Designing a minibinder against a class II aldolase/adducin family protein

A proline in a target helix offers a small nonpolar perch at a site rich in charged side chains. The target is a class II aldolase/adducin family protein from Pseudomonadota, possibly one domain of it, and the binder has 66 residues.

Target sequence: MTVTTLPTRPQMSEAEWQTRCDLAALYHILHYYRMTDMIYTHMTARVPGEDGTFLINSYGDLFDEITASSLLKMDMDGNVIGDEANYNEAGFTIHSGVYKVRPDVQCVMHTHTRAGIAISITKKGLLPISQDAALLMGDLAYHDYGTPSTQTECEALGHSCQNANNIILRNHGLLTVGQSIPSTFSRMYRLEHACSAQVAAMSLNDELIEIAPQVLAEVEKKYGGFDTSLESGQLEWSAMLRLLDRLGTDYRR

Starting binder: QLTFFEEVGQLVDAAERKHGKGENEDLTTLADYFRKTSKRLQASNMEFSDTSQRGFREIAQAFVDS

In silico complex, binder last:
């Protein structure tokens, strides 16, 4: 007898399930790159076809323990939708603060890497000393450290993120936003790579060669604002998914 | 005393008046970048590096002098 029953997955759209798979993959990619801080920091994505909801990791999971089904769905008021689970209040504050002022943003990433933190505590911040830095300098903002998990900090962070997709959180870490999970990851990878190169360069204790302002302006004119393409970051993303598959990473569950 | 942003902003404005707004592509490219980036830095209480500040002053003055 062939039994015809409802699908075994929880009732949700195929678009939501795909987003859960992509977001879970993102956590595993950050684990691979060692861009983790144990159970801390968060990557989020809006739920397609819904207003005011987003996915986030469950509090207490390591990044390589995250699966498509383990992600929590939350609204902008701090309510977990579905099965009750713990969430990180500081993580909610950061990500909801961005979503409340950026309706165009579909994904937010936040990290506590050594290089990102190091640059975040310098007064001059990221310098135009590398190709990655030059490509992102025209789309970079800074946000002063504030008291975590407060409404005042939520609003302040939102304000800081209104006009840039790359944000250095001073004394804290890095934040990137984007129209898709692949594009947001590509931004975070490049921002992290630029910070790492600067830390390495400054450790040599030698004078740094900065890219001339006219060249920075030309780079921005030629490459700035390209990030609205549906294909932004897709080739890199496909490559990272193939890497996870070769590693046997089981995140689609 | 003028801040760096005010000083270079005035030089860029003067250069644009001299050359005609939008008429010099290199000047327009520089002006757009300077204004956009300065707005973000000022909003964050950040400054350009000393090297960048000298570079902007030199280039903006060159356009004024040309």
């Amino acid at each position: 007898m062939t039994v015809t029953t409802l699908p075994t997955r929880p009732q949700m759209s195929e678009a939501e399930w795909q987003t859960r798979c992509d977001l879970a993959a993102l956590y595993h990619i950050l684990h691979y790159y060692r861009m983790t801080d144990m159970i801390y920091t968060h990557m989020t994505a809006r739920v397609p076809g819904e207003d005011g909801t987003f996915l986030i990791n469950s509090y207490g999971d390591l990044f390589d323990e995250i699966t498509a089904s383990s992600l929590l769905k939350m609204d902008m008021d701090g309510n977990v939708i579905g099965d009750e689970a713990n969430y990180n209040e500081a993580g909610f504050t950061i990500h909801s603060g961005v979503y409340k002022v950026r309706p165009d943003v579909q994904c937010v990433m936040h990290t506590h890497t050594r290089a990102g933190i190091a640059i975040s505590i310098t007064k001059k911040g990221l310098l135009p000393i590398s190709q990655d830095a030059a490509l992102l300098m025209g789309d970079l903002a800074y946000h002063d450290y504030g008291t975590p998990s407060t409404q005042t900090e939520c609003e302040a962070l939102g304000h800081s993120c209104q006009n840039a997709n790359n944000i250095i959180l001073r004394n804290h870490g890095l934040l990137t936003v984007g129209q898709s999970i692949p594009s947001t990851f590509s931004r975070m990878y490049r921002l992290e790579h630029a910070c790492s190169a600067q830390v390495a360069a400054m450790s040599l204790n030698d004078e740094l060669i900065e890219i001339a302002p006219q060249v920075l302006a030309e780079v921005e004119k030629k490459y700035g604002g390209f990030d609205t393409s549906l294909e932004s970051g897709q080739l890199e993303w496909s490559a990272m998914l193939r890497l996870l598959d070769r590693l046997g990473t089981d995140y689609r569950r | 005393q003028l801040t760096f942003f005010e000083e270079v902003g005035q030089l860029v404005d003067a250069a644009e008046r001299k050359h005609g707004k939008g008429e010099n592509e290199d000047l327009t490219t520089l002006a757009d970048y300077f204004r956009k980036t300065s707005k973000r830095l000022q909003a964050s209480n950040m400054e350009f590096s000393d090297t960048s500040q000298r570079g902007f002053r030199e280039i903006a003055q060159a356009f004024v002098d040309s």

All structures and binding changes here are computed by a model, and none is measured. Each round tests one binder substitution against the incumbent, the best design so far.

Round 1. Binder Y33, in helix 2, lies against target L216, A217 and E220. Is the binder worse than the incumbent after Y to I at position 33? Prediction: Yes, it binds far worse. The model cannot place the binder with confidence, so the new contacts are unknown. The broad aromatic ring may be an anchor that isoleucine cannot replace.

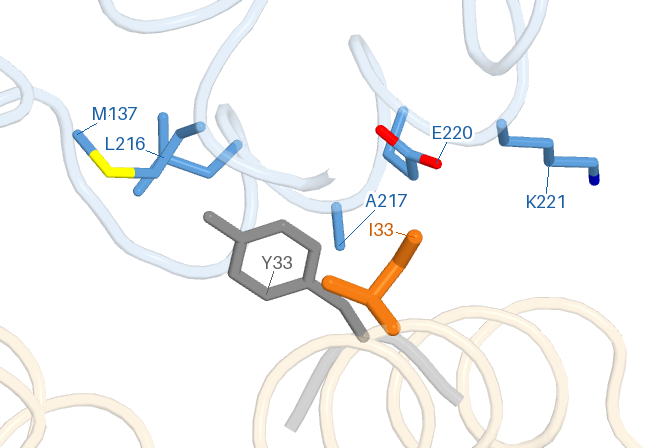
Y to I at position 33 with target L216, A217 and E220; in close-ups the old side chain is gray, the new one orange and target residues blue. The close-ups each come from a single predicted structure, whose polar contacts are dashed; only those that persist from model to model count as bonds in the text.

Round 2. Binder D50, in helix 3, forms a salt bridge with target K124. Does D to E at position 50 help, hurt or leave binding alone? Prediction: It is about neutral. Glutamate finds no lasting partner, while binder R40 gains contact with target L140. The bridge appears dispensable, and aspartate stays.

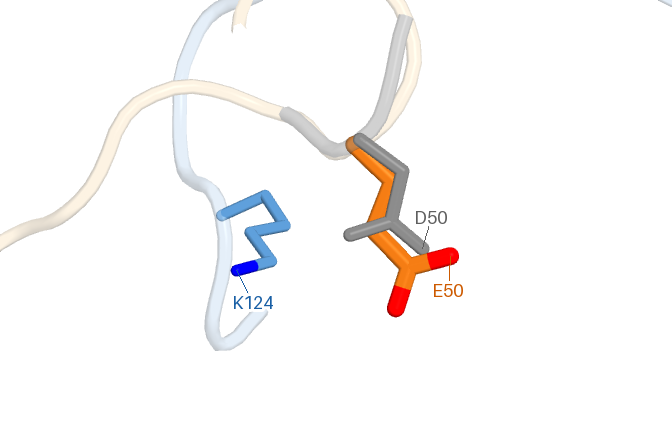
D to E at position 50 with target K124.

Round 3. Binder G55, in helix 3, only grazes target P213. Does G to Q at position 55 hurt or help binding? Prediction: Neither, to any clear degree. Glutamine rests on P213, but binder D26 and L30 lose contacts with target Q214, and binder T29 with target E218. Gain and losses may cancel, and glycine remains.

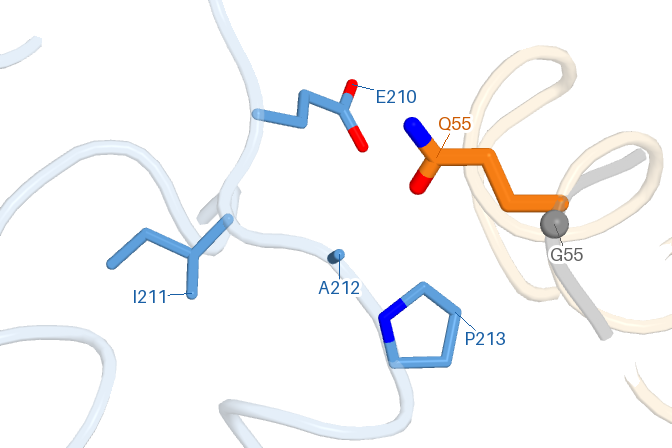
G to Q at position 55 with target P213.

Round 4. Binder S52, in helix 3, hydrogen-bonds to target E210. Does S to H at position 52 favour or disfavour binding? Prediction: It disfavours binding. Histidine trades that bond for one to the target's I211 backbone and touches target P128, P213 and L216, while binder L30 leaves P213. A small hydroxyl probably suits the carboxylate better than a bulky ring does. Serine stays.

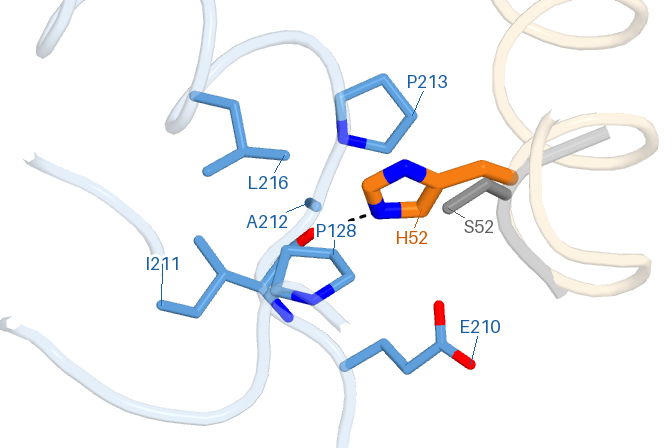
S to H at position 52 with target P128, E210, I211, P213 and L216.

Round 5. Binder I59, in helix 3, sits against target P213 and Q214. Does I to L at position 59 make a worse binder than the incumbent? Prediction: Yes, it binds worse. Leucine keeps only Q214, and binder L30 loses both residues. Moving the branch away from the backbone may disturb their shared packing, so isoleucine is retained.

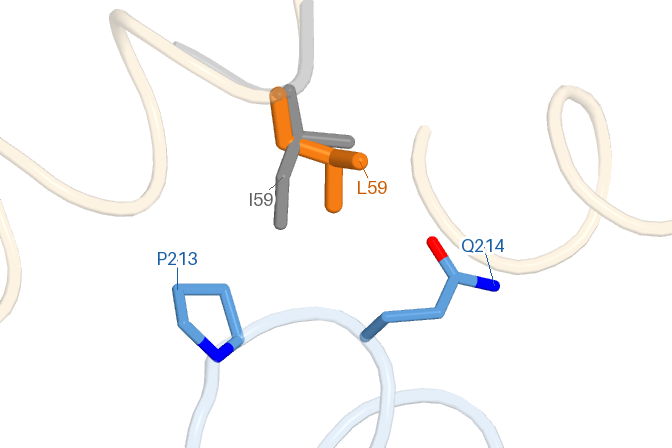
I to L at position 59 with target P213 and Q214.

Round 6. Binder R40, in helix 2, hydrogen-bonds to the backbone of target G138 and N163. How does R to L at position 40 rate: helpful, harmful or neutral? Prediction: It helps. Leucine nestles against the same two residues, and binder K36 gains contact with G138, though binder S44 loses a backbone bond to target R170. Nonpolar cover may suit these loops better than a charge that must shed water. This becomes the incumbent.

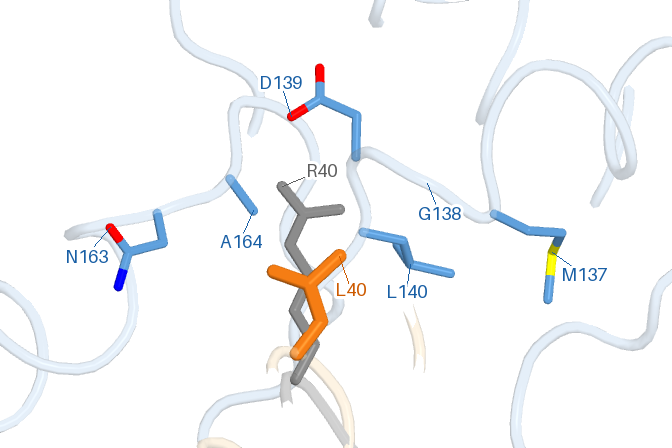
R to L at position 40 with target G138 and N163.

Round 7. Binder G55 still just brushes target P213. Is binding hurt or helped by G to A at position 55? Prediction: Neither; it is about level. The methyl group meets P213, but binder I59 loses that contact and binder F48 loses its backbone bond to target K124. As with glutamine, new contact comes with losses elsewhere. Glycine stays.

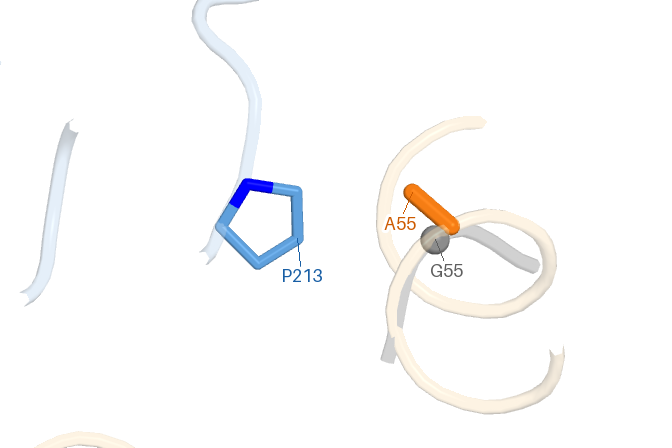
G to A at position 55 with target P213.

Round 8. Binder L41, in helix 2, scarcely reaches target Y142. Is binding favoured or disfavoured by L to Y at position 41? Prediction: It is favoured. Tyrosine reaches target M137 at no cost in other contacts. Aromatic rings pair well with methionine's polarizable side chain, which likely explains the gain. The new incumbent carries L40 and Y41.

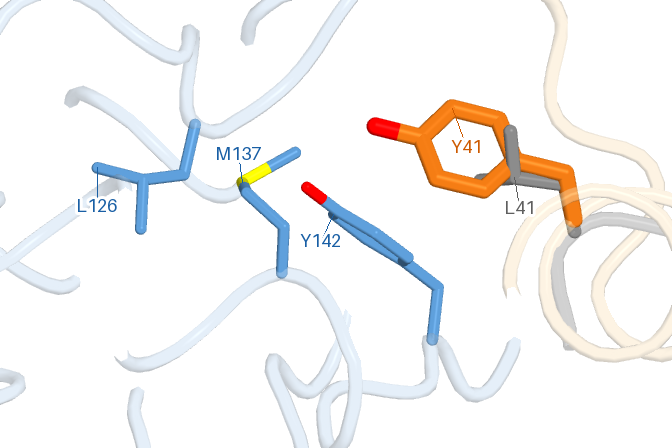
L to Y at position 41 with target M137 and Y142.

Round 9. Binder I59 rests on target P213 and Q214. Does the binder fall behind the incumbent after I to V at position 59? Prediction: No, it binds about the same. Valine hardly touches either residue, so this position's own packing seems modest in value. Unlike leucine, valine keeps isoleucine's branch near the backbone, perhaps sparing its neighbours. Isoleucine remains.

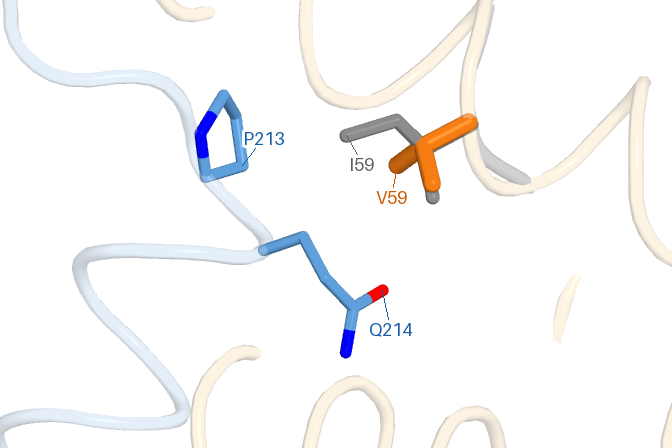
I to V at position 59 with target P213 and Q214.

Round 10. Binder E47, in a loop, makes a salt bridge with target K124. Is E to D at position 47 a help, a harm or neutral? Prediction: Roughly neutral. The shorter acid all but loses K124, while binder K36 adds packing against target E220. This bridge also looks expendable, and the incumbent stands.

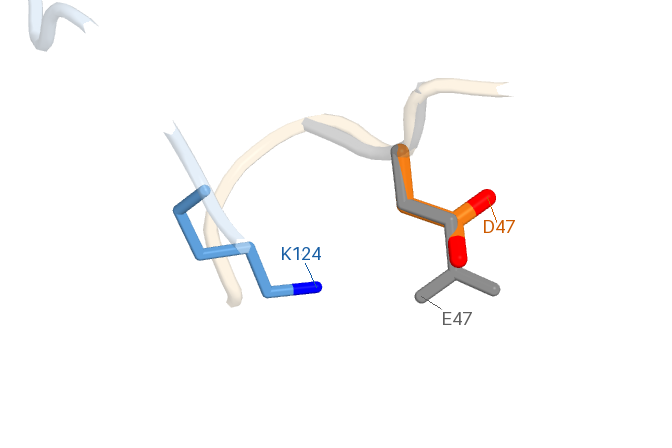
E to D at position 47 with target K124.

Round 11. Binder L40 covers target G138 and N163. With Y41 now present, does L to R at position 40 hurt or help? Prediction: It hurts greatly. Arginine regains its backbone bonds, forms a salt bridge with target D139 and touches target A164. Yet binder K36, Y41 and F48 lose their contacts with target G138, M137 and K124, respectively. The new polar bonds apparently cannot repay that disruption, so leucine stays.

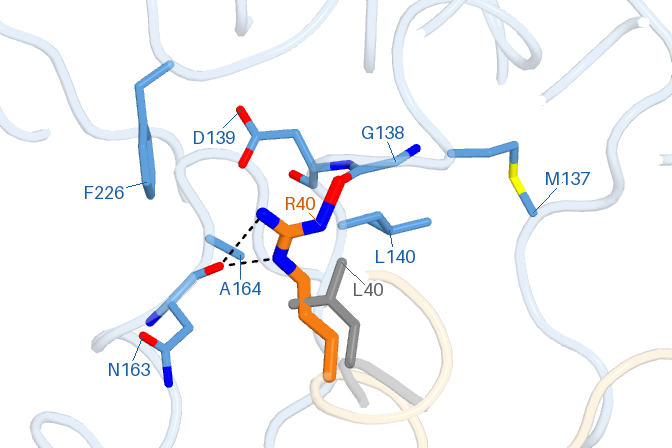
L to R at position 40 with target G138, D139, N163 and A164.

Round 12. Binder Y33 spans target L216, A217 and E220. Would Y to L at position 33 favour or disfavour binding? Prediction: It strongly disfavours binding. Leucine touches the same three residues, and binder T37 gains target M137, but binder Y41 loses M137 and binder L30 loses target Q214. Together with round 1, this suggests that tyrosine's shape or hydroxyl matters beyond simple hydrophobicity. Tyrosine is kept.

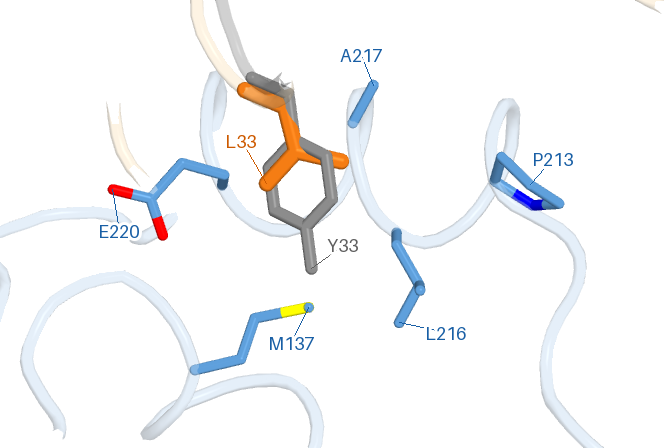
Y to L at position 33 with target M137, L216, A217 and E220.

Round 13. Binder M46, in a loop, lies against target K124 and Y142. Is the binder weaker than the incumbent after M to E at position 46? Prediction: Yes, far weaker. Glutamate keeps Y142 and pairs with target R170, but leaves K124. Binder F48's bond to K124 and binder Y41's contact with target M137 also go. Methionine's nonpolar packing probably seats the loop, and it remains.

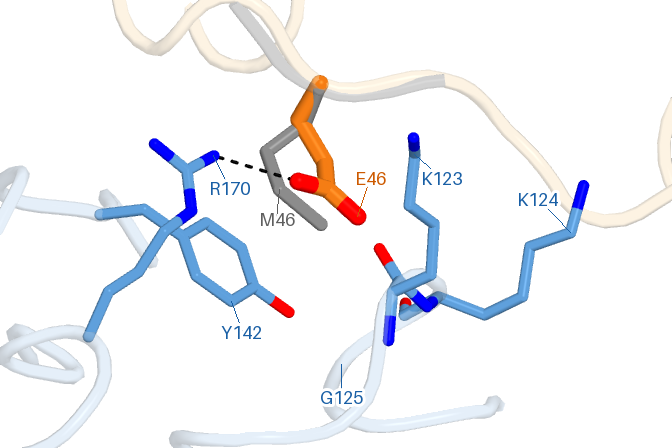
M to E at position 46 with target K124, Y142 and R170.

Round 14. Binder T29, in helix 2, fits against target A217, E218 and K221. Does T to W at position 29 count as helpful, harmful or neutral? Prediction: Harmful. Tryptophan touches target E218, K221 and K222 but leaves A217. Binder D26 escapes E218's like charge, yet binder E25 loses its salt bridge to K221 and binder L30 loses target Q214. The ring may be too large for close helix packing. Threonine stays.

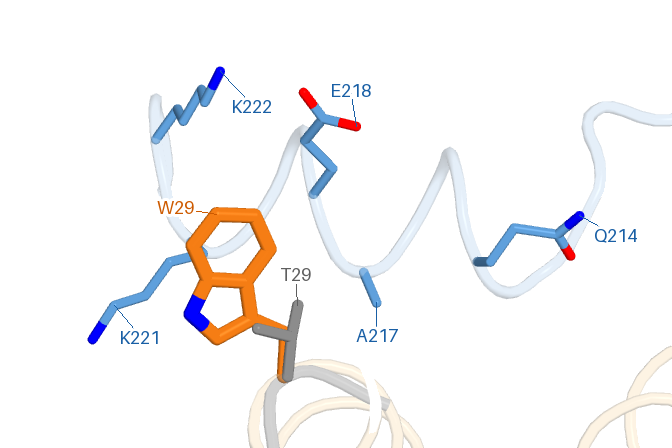
T to W at position 29 with target A217, E218, K221 and K222.

Round 15. Binder K36, in helix 2, touches target G138 and forms a salt bridge with target E220. Will K to E at position 36 hurt or help? Prediction: It hurts badly. Glutamate holds no stable target contact, and binder F48 loses its bond to target K124. Repulsion from E220 likely replaces attraction, so lysine is retained.

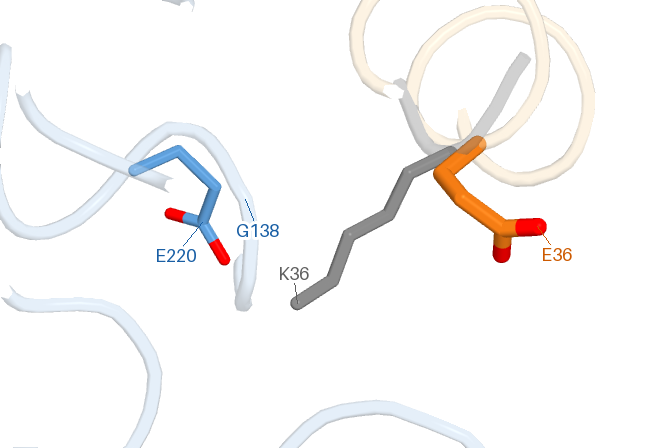
K to E at position 36 with target G138 and E220.

The best design carries R to L at position 40 and L to Y at position 41. It is predicted to bind far better than the start, with a confidently modelled interface.

Final binder: QLTFFEEVGQLVDAAERKHGKGENEDLTTLADYFRKTSKLYQASNMEFSDTSQRGFREIAQAFVDS

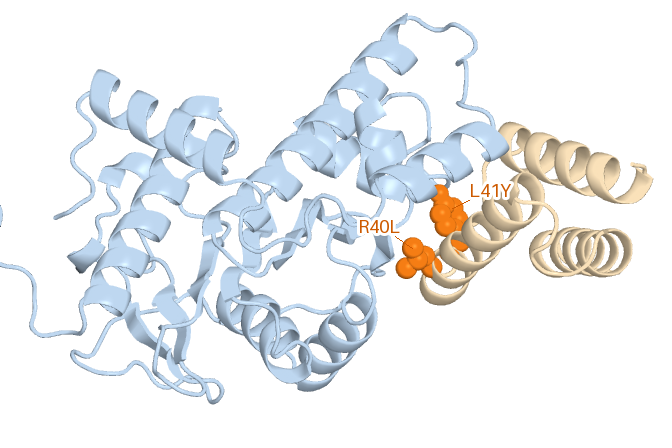
The final complex, with the target pale blue, the binder pale orange and side chains that differ from the start as orange spheres.

What does this target want? The predictions favor an interface carried by binder helix 2 and the following loop: tyrosine at 33 against target L216, A217 and E220, a positive charge at 36 facing target E220, leucine at 40 over target G138 and N163, tyrosine at 41 on target M137, and methionine at 46 against target K124 and Y142. They also favor a compact residue at 29, a small hydrogen-bond donor at 52 for target E210, and isoleucine or valine at 59. Positions 47, 50 and 55 tolerate the changes tried.

The predictions argue against isoleucine or leucine at 33, glutamate at 36 or 46, arginine at 40, bulky rings at 29 or 52, and leucine at 59. A new salt bridge or extra contact is a poor guide when the surrounding packing is lost.